# Reshaping a nanobody against a bacterial IclR-ED domain

An arginine stands on one of the target's helices, with a glutamate about a turn away on either side and hydrophobic side chains nearby. This patch belongs to a bacterial IclR-ED domain-containing protein, and the binder facing it is a nanobody. All structures here are modelled, and every effect on binding is a computed judgment of the interface, not a measurement.

Target: MISRIGSRAPAYCTAVGKALLSELPTEQVLELLKRIPLEKRTEMTITDPIKLLEELRITKERGYAVDNEEHEEGIKCYAALIRDYGGDVAGAISITGLCREFDRTEELKKPRTTLIKIAAEISRALGYANKERD

Starting nanobody: QVQLQESGGGLVQAGGSLRLSCAASAALSSGSVMGWYRQAPGKERAAAAAATYSGVTLAADSVKGRFTISRDNAKNTVYLQMNSLKPEDTAVYYCAADTGGRRLLDYWGQGTQVTVSS

Numbering is sequential along each chain, and residues belong to the nanobody unless marked as the target's. Each candidate is built on the incumbent, the best design so far, and compared with it.

## CDR2 and CDR3 against the helices

The first candidate changes threonine 52 to isoleucine, leucine 58 to isoleucine and leucine 105 to phenylalanine, making a far poorer predicted binder. In the incumbent, Thr52 rests on target Glu27 and Leu30, Leu105 on target Arg57, and Leu58 among target Leu30, Leu33, Lys34, Pro49 and Ile50. The candidate has no reliable pose, so the damage cannot be localized.

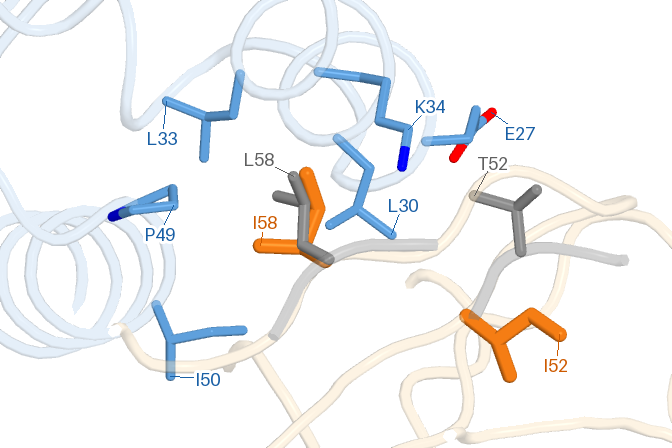
Leucine 58 and threonine 52 to isoleucine, with old side chains gray, new ones orange, and target residues including Glu27, Leu30 and Ile50 blue. The close-ups each come from a single predicted structure, whose polar contacts are dashed; the description keeps to bonds found in a majority of the models.

With glycine 100 to leucine and leucine 104 to phenylalanine in place, the nanobody is predicted to underperform the incumbent. Position 100 makes no lasting contact either way, while Phe104 loses the leucine's packing on target Thr26 and Arg57. A new hydrogen bond from Ser54 to target Glu27 apparently cannot compensate.

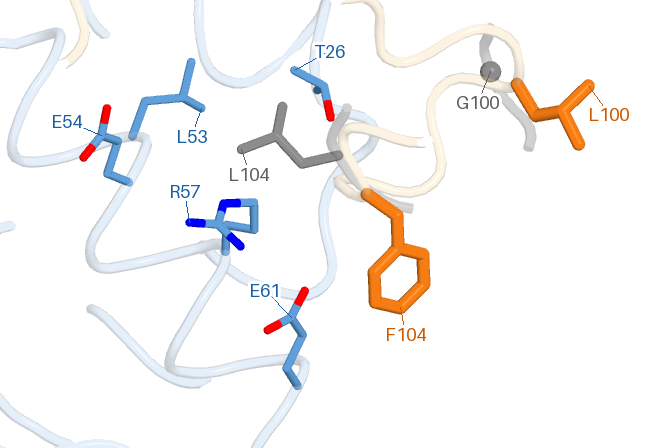
Leucine 104 to phenylalanine and glycine 100 to leucine, with target Thr26 and Arg57.

Alanine 50 to glycine seems to leave predicted affinity much lower. Ala50 only grazes target Leu30 and Ile50, too little to explain why the pose becomes uncertain. Glycine's flexibility may loosen the start of CDR2.

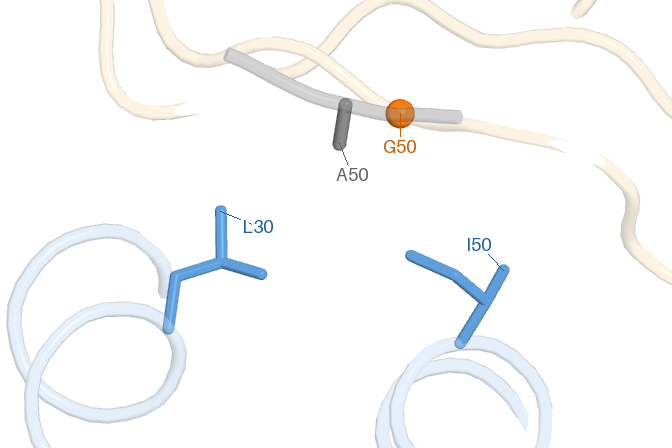
Alanine 50 to glycine, with target Leu30 and Ile50.

Arginine 102 to lysine with leucine 104 to phenylalanine makes a poorer predicted binder. Lysine keeps the charge of Arg102, whose backbone hydrogen-bonds to target Lys60, and phenylalanine keeps position 104 hydrophobic, yet no dependable pose emerges. Either mutation could be responsible.

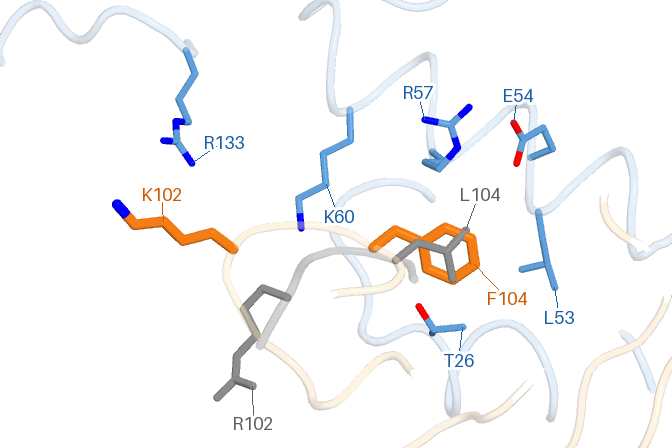
Leucine 104 to phenylalanine and arginine 102 to lysine, with target Thr26, Arg57 and Lys60.

## Around target Lys34 and Lys60

Carrying valine 56 to arginine, aspartate 98 to asparagine and arginine 102 to aspartate, the nanobody falls far behind in the prediction. Val56 normally nestles against target Leu30, Glu31 and Lys34, and Asp98 hydrogen-bonds to target Thr26. With three charges altered and no settled pose, the cause stays open.

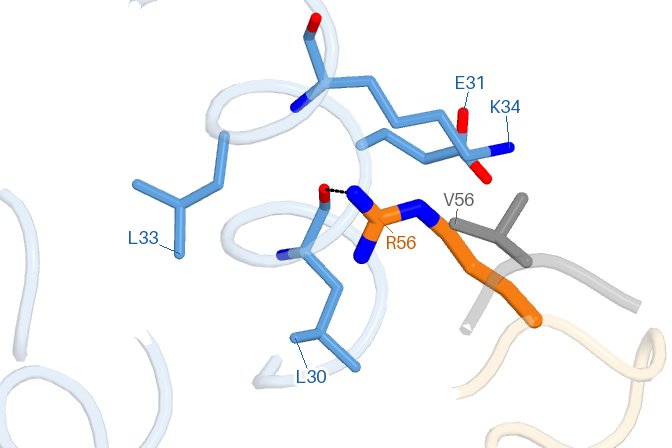
Valine 56 to arginine, with target Leu30, Glu31 and Lys34.

Valine 56 to threonine appears to leave predicted affinity about where it was. Threonine has nearly valine's shape, keeps the same packing and adds a hydrogen bond to target Glu31. That bond may only repay the cost of taking a hydroxyl out of water. The incumbent keeps valine.

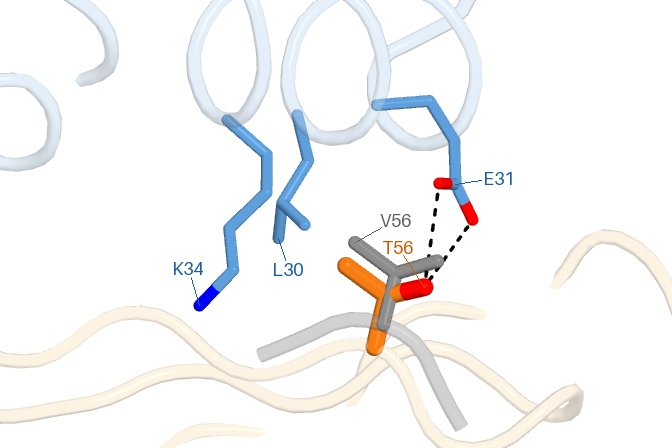
Valine 56 to threonine, with target Leu30, Glu31 and Lys34.

Serine 54 to histidine, valine 56 to tyrosine and leucine 104 to methionine together make a far poorer predicted binder. Rings replace two small CDR2 side chains beside target Glu27, Glu31 and Lys34. Crowding is plausible, but the model offers no trustworthy pose to confirm it.

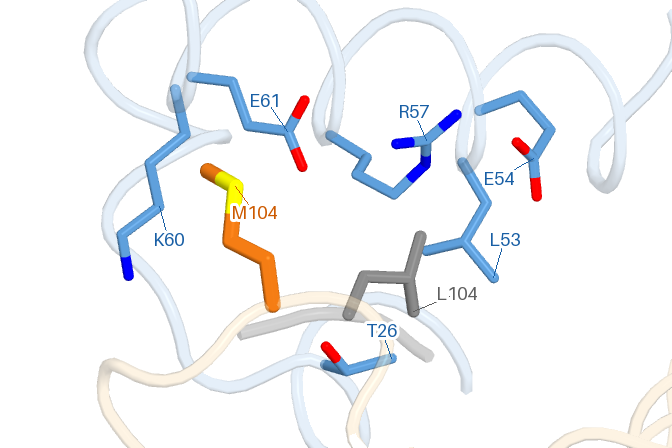
Leucine 104 to methionine, with the candidate laid onto the incumbent's pose near target Thr26 and Arg57.

With leucine 58 to glycine and leucine 104 to isoleucine, the nanobody is expected to underperform by a wide margin. Glycine removes the side chain that fills the hydrophobic patch around target Leu33, Pro49 and Ile50. This is a likely reason the pose becomes unclear, though position 104 may contribute.

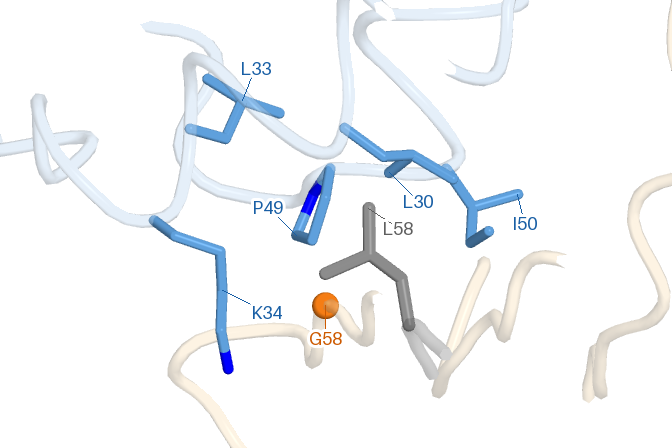
Leucine 58 to glycine, with target Leu33, Pro49 and Ile50.

Arginine 102 to glutamate lowers predicted affinity and leaves the pose in doubt. An acid might seem suited to target Lys60, but the existing bond uses the nanobody's backbone and does not explain the loss. Extra negative charge may be unwelcome on this glutamate-rich surface.

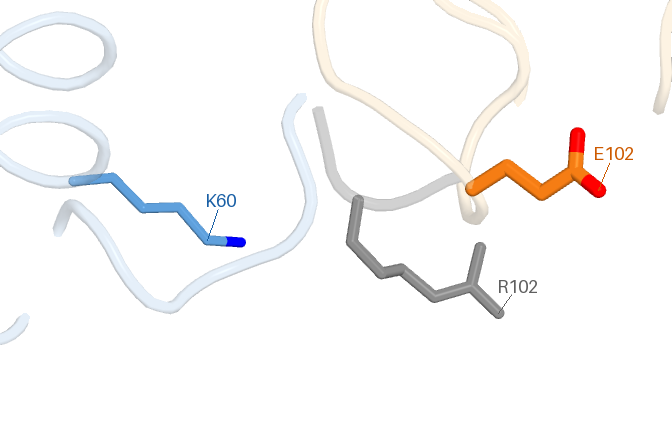
Arginine 102 to glutamate, with the candidate laid onto the incumbent's pose beside target Lys60.

## The loops across the helical face

Threonine 57 to isoleucine, leucine 58 to phenylalanine and leucine 104 to isoleucine make a much poorer predicted binder, without a credible pose. Thr57 binds target Lys34 through its backbone, which isoleucine could also do. Position 58 may need leucine's particular shape, although none of its replacements is tested alone.

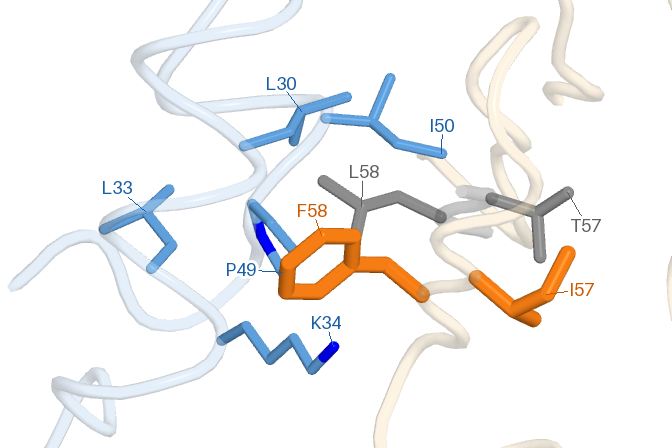
Leucine 58 to phenylalanine and threonine 57 to isoleucine, with target Leu33, Lys34 and Ile50.

With threonine 52 to serine, aspartate 98 to phenylalanine and aspartate 106 to glutamate, the nanobody is predicted to outperform the incumbent and takes its place. Ser52 keeps contact with target Glu27 but releases target Leu30. Phe98 trades the hydrogen bond to target Thr26 for packing on target Arg57. Glu106, one carbon longer than the unengaged aspartate, forms a salt bridge with that arginine despite nearby target Glu61. Arg102 also gains a salt bridge, to target Asp88. Engaging the target's arginine with both a ring and an acid plausibly helps, but no mutation earns sole credit.

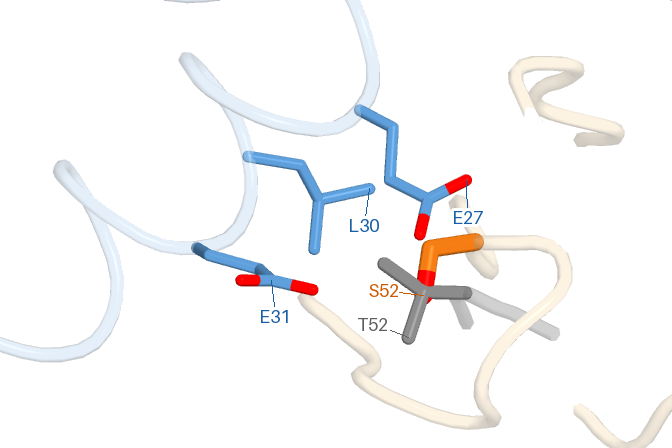
Threonine 52 to serine, with target Glu27, Leu30 and Glu31.

Glycine 31 to phenylalanine with serine 32 to glycine seems to leave predicted affinity far lower. Both original residues merely brush target Glu27, and the new ring finds no partner. Arg102 loses its bond to target Lys60 and Glu106 its packing on target Arg57, suggesting that CDR1 influences how CDR3 sits.

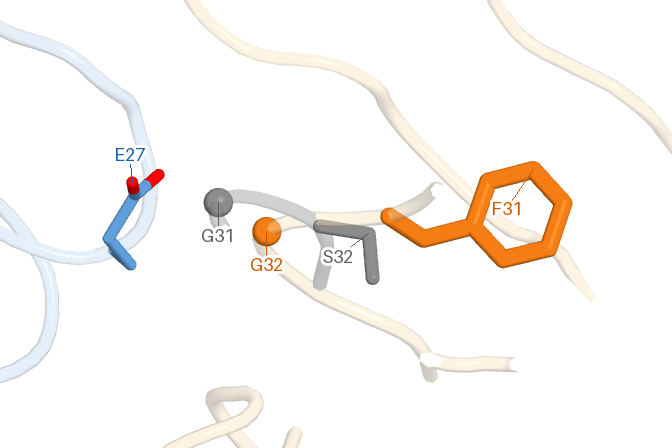
Glycine 31 to phenylalanine and serine 32 to glycine near target Glu27, with the incumbent laid onto the new pose.

Arginine 103 to serine makes a poorer predicted binder. In this incumbent, Arg103 packs against target Glu132 and forms a salt bridge with it. Short, neutral serine does neither, which probably explains the drop, and Val33 also slips off target Glu27.

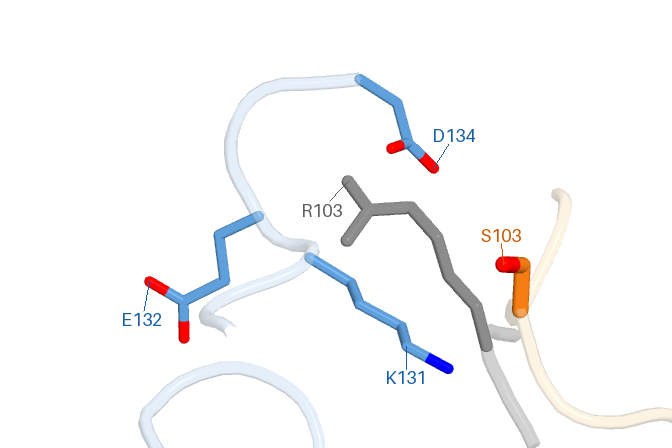
Arginine 103 to serine, with target Lys131, Glu132 and Asp134.

With phenylalanine 98 to leucine, arginine 102 to proline and glutamate 106 to serine, the nanobody underperforms in the prediction. The pose shifts: Leu98 lies against target Ile50 and Glu54, and Ser106 makes no stable contact, so neither holds target Arg57. Pro102 gives up the links to target Lys60, Gly86, Gly87 and Asp88. Any of these losses could matter.

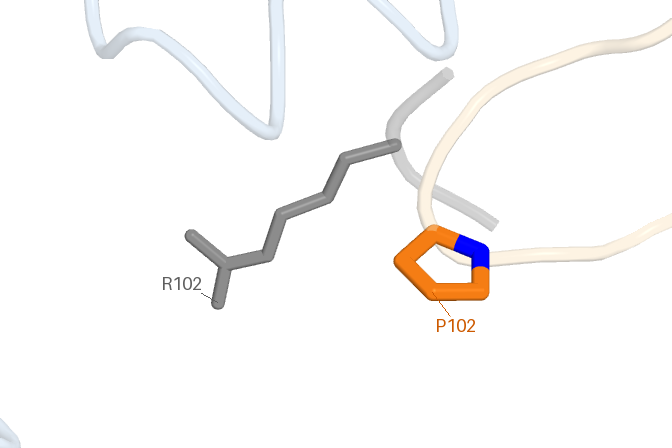
Arginine 102 to proline, with the incumbent laid onto the new pose and no target residue close enough to draw.

## The hydrophobic surface and its edges

Valine 56 to leucine sharply lowers predicted affinity, and no convincing pose remains. Since threonine is tolerated, the spot against target Leu30, Glu31 and Lys34 seems to need a small side chain branched near the backbone. The arginine and tyrosine candidates fit that reading.

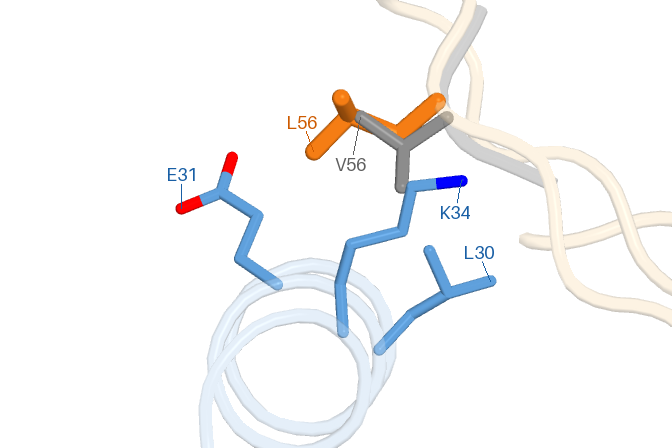
Valine 56 to leucine, with target Leu30, Glu31 and Lys34.

Glycine 100 to leucine, this time alone, makes a better predicted binder and the new incumbent. Where glycine had no steady contact, leucine packs against target Thr26, Val29, Leu56 and Arg57, and its backbone hydrogen-bonds to target Thr26. Phe98 also reaches target Leu53 and Ser52 hydrogen-bonds to target Glu27, although Leu58 leaves target Leu30. Burying more hydrophobic surface probably drives the gain. This leucine found no partner in the earlier candidate, so its value appears to depend on its neighbours.

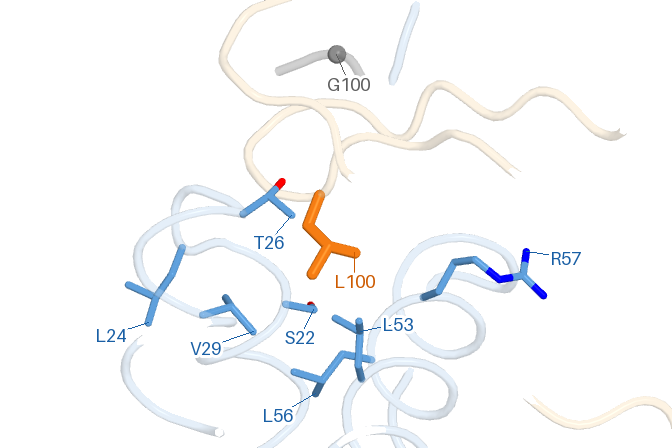
Glycine 100 to leucine, with the previous incumbent laid onto the new pose near target Thr26, Val29 and Leu56.

With serine 32 to phenylalanine and leucine 104 to phenylalanine, the nanobody is predicted to outperform the incumbent, and both mutations are kept. Leu104 lay against target Lys60 and Glu61, and the broader ring adds target Arg57, though Leu100 stops packing on that arginine and on target Thr26. Position 32 has no steady contact before or after, so any contribution is presumably indirect. Phe104 featured in weaker candidates earlier, and the remodelled CDR3 may now place it better.

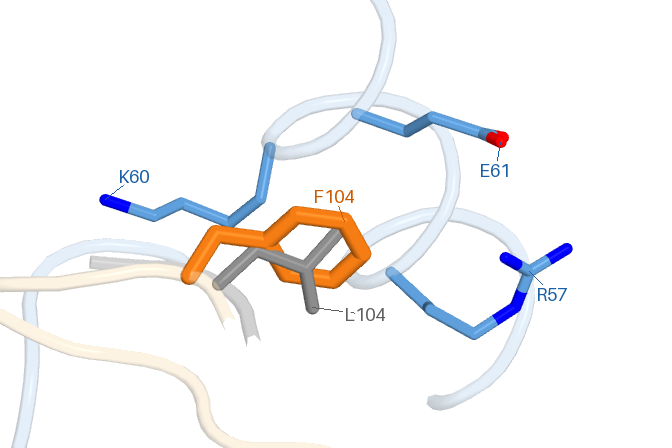
Leucine 104 to phenylalanine, with target Arg57, Lys60 and Glu61.

Alanine 50 to aspartate, serine 52 to aspartate and alanine 59 to glycine leave predicted affinity far lower. The nanobody adopts a different pose, with Asp50 paired to target Arg112 and Asp52 to target Arg62. In the original pose, these acids would face target Ile50, Leu53 and Glu27, hydrophobic or like-charged neighbours that probably disfavor them.

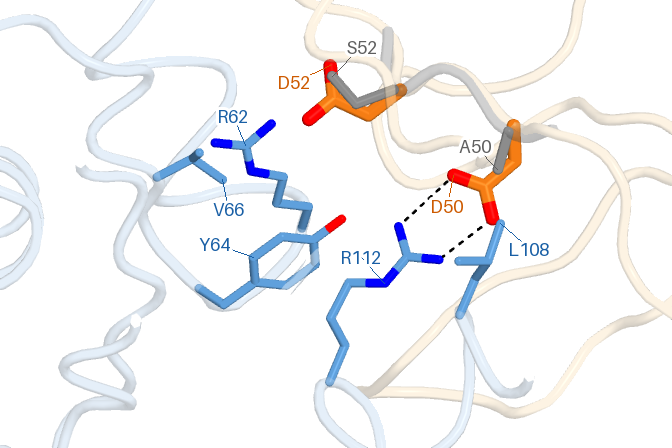
Serine 52 and alanine 50 to aspartate, with the incumbent laid onto the new pose near target Arg62 and Arg112.

## What the target wants

The best design overall carries Phe32, Ser52, Phe98, Leu100, Phe104 and Glu106. It has a confidently modelled interface and is predicted to bind far better than the starting nanobody.

Final nanobody: QVQLQESGGGLVQAGGSLRLSCAASAALSSGFVMGWYRQAPGKERAAAAAASYSGVTLAADSVKGRFTISRDNAKNTVYLQMNSLKPEDTAVYYCAAFTLGRRFLEYWGQGTQVTVSS

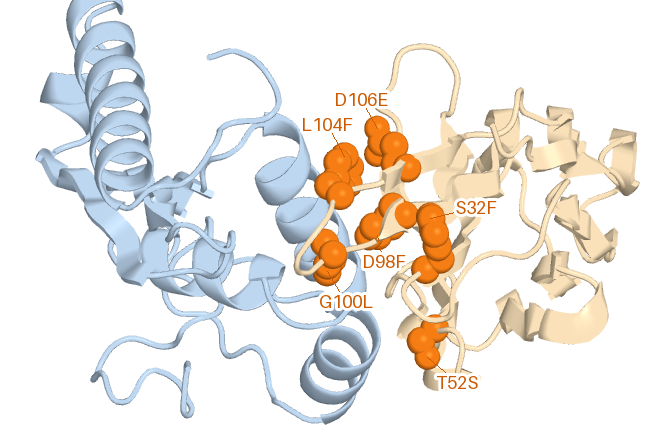
The final complex, with the target pale blue, the nanobody pale orange and mutated side chains as orange spheres.

The predictions favor surrounding target Arg57 with rings at 98 and 104 and a glutamate at 106, while framework Trp108 packs alongside. They favor leucine at 100 against target Val29 and Leu56, given a suitable CDR3, and leucine at 58 against target Leu33, Pro49, Ile50 and Leu53. Position 56 suits valine or threonine. Serines at 52 and 54 hydrogen-bond to target Glu27, and Tyr37 to target Glu54.

The predictions argue against enlarging position 56, putting glycine at 50 or bringing acids to 50 and 52 together. They also favor keeping Gly31 and the arginines at 102 and 103, although those arginines make no steady contact in the final model.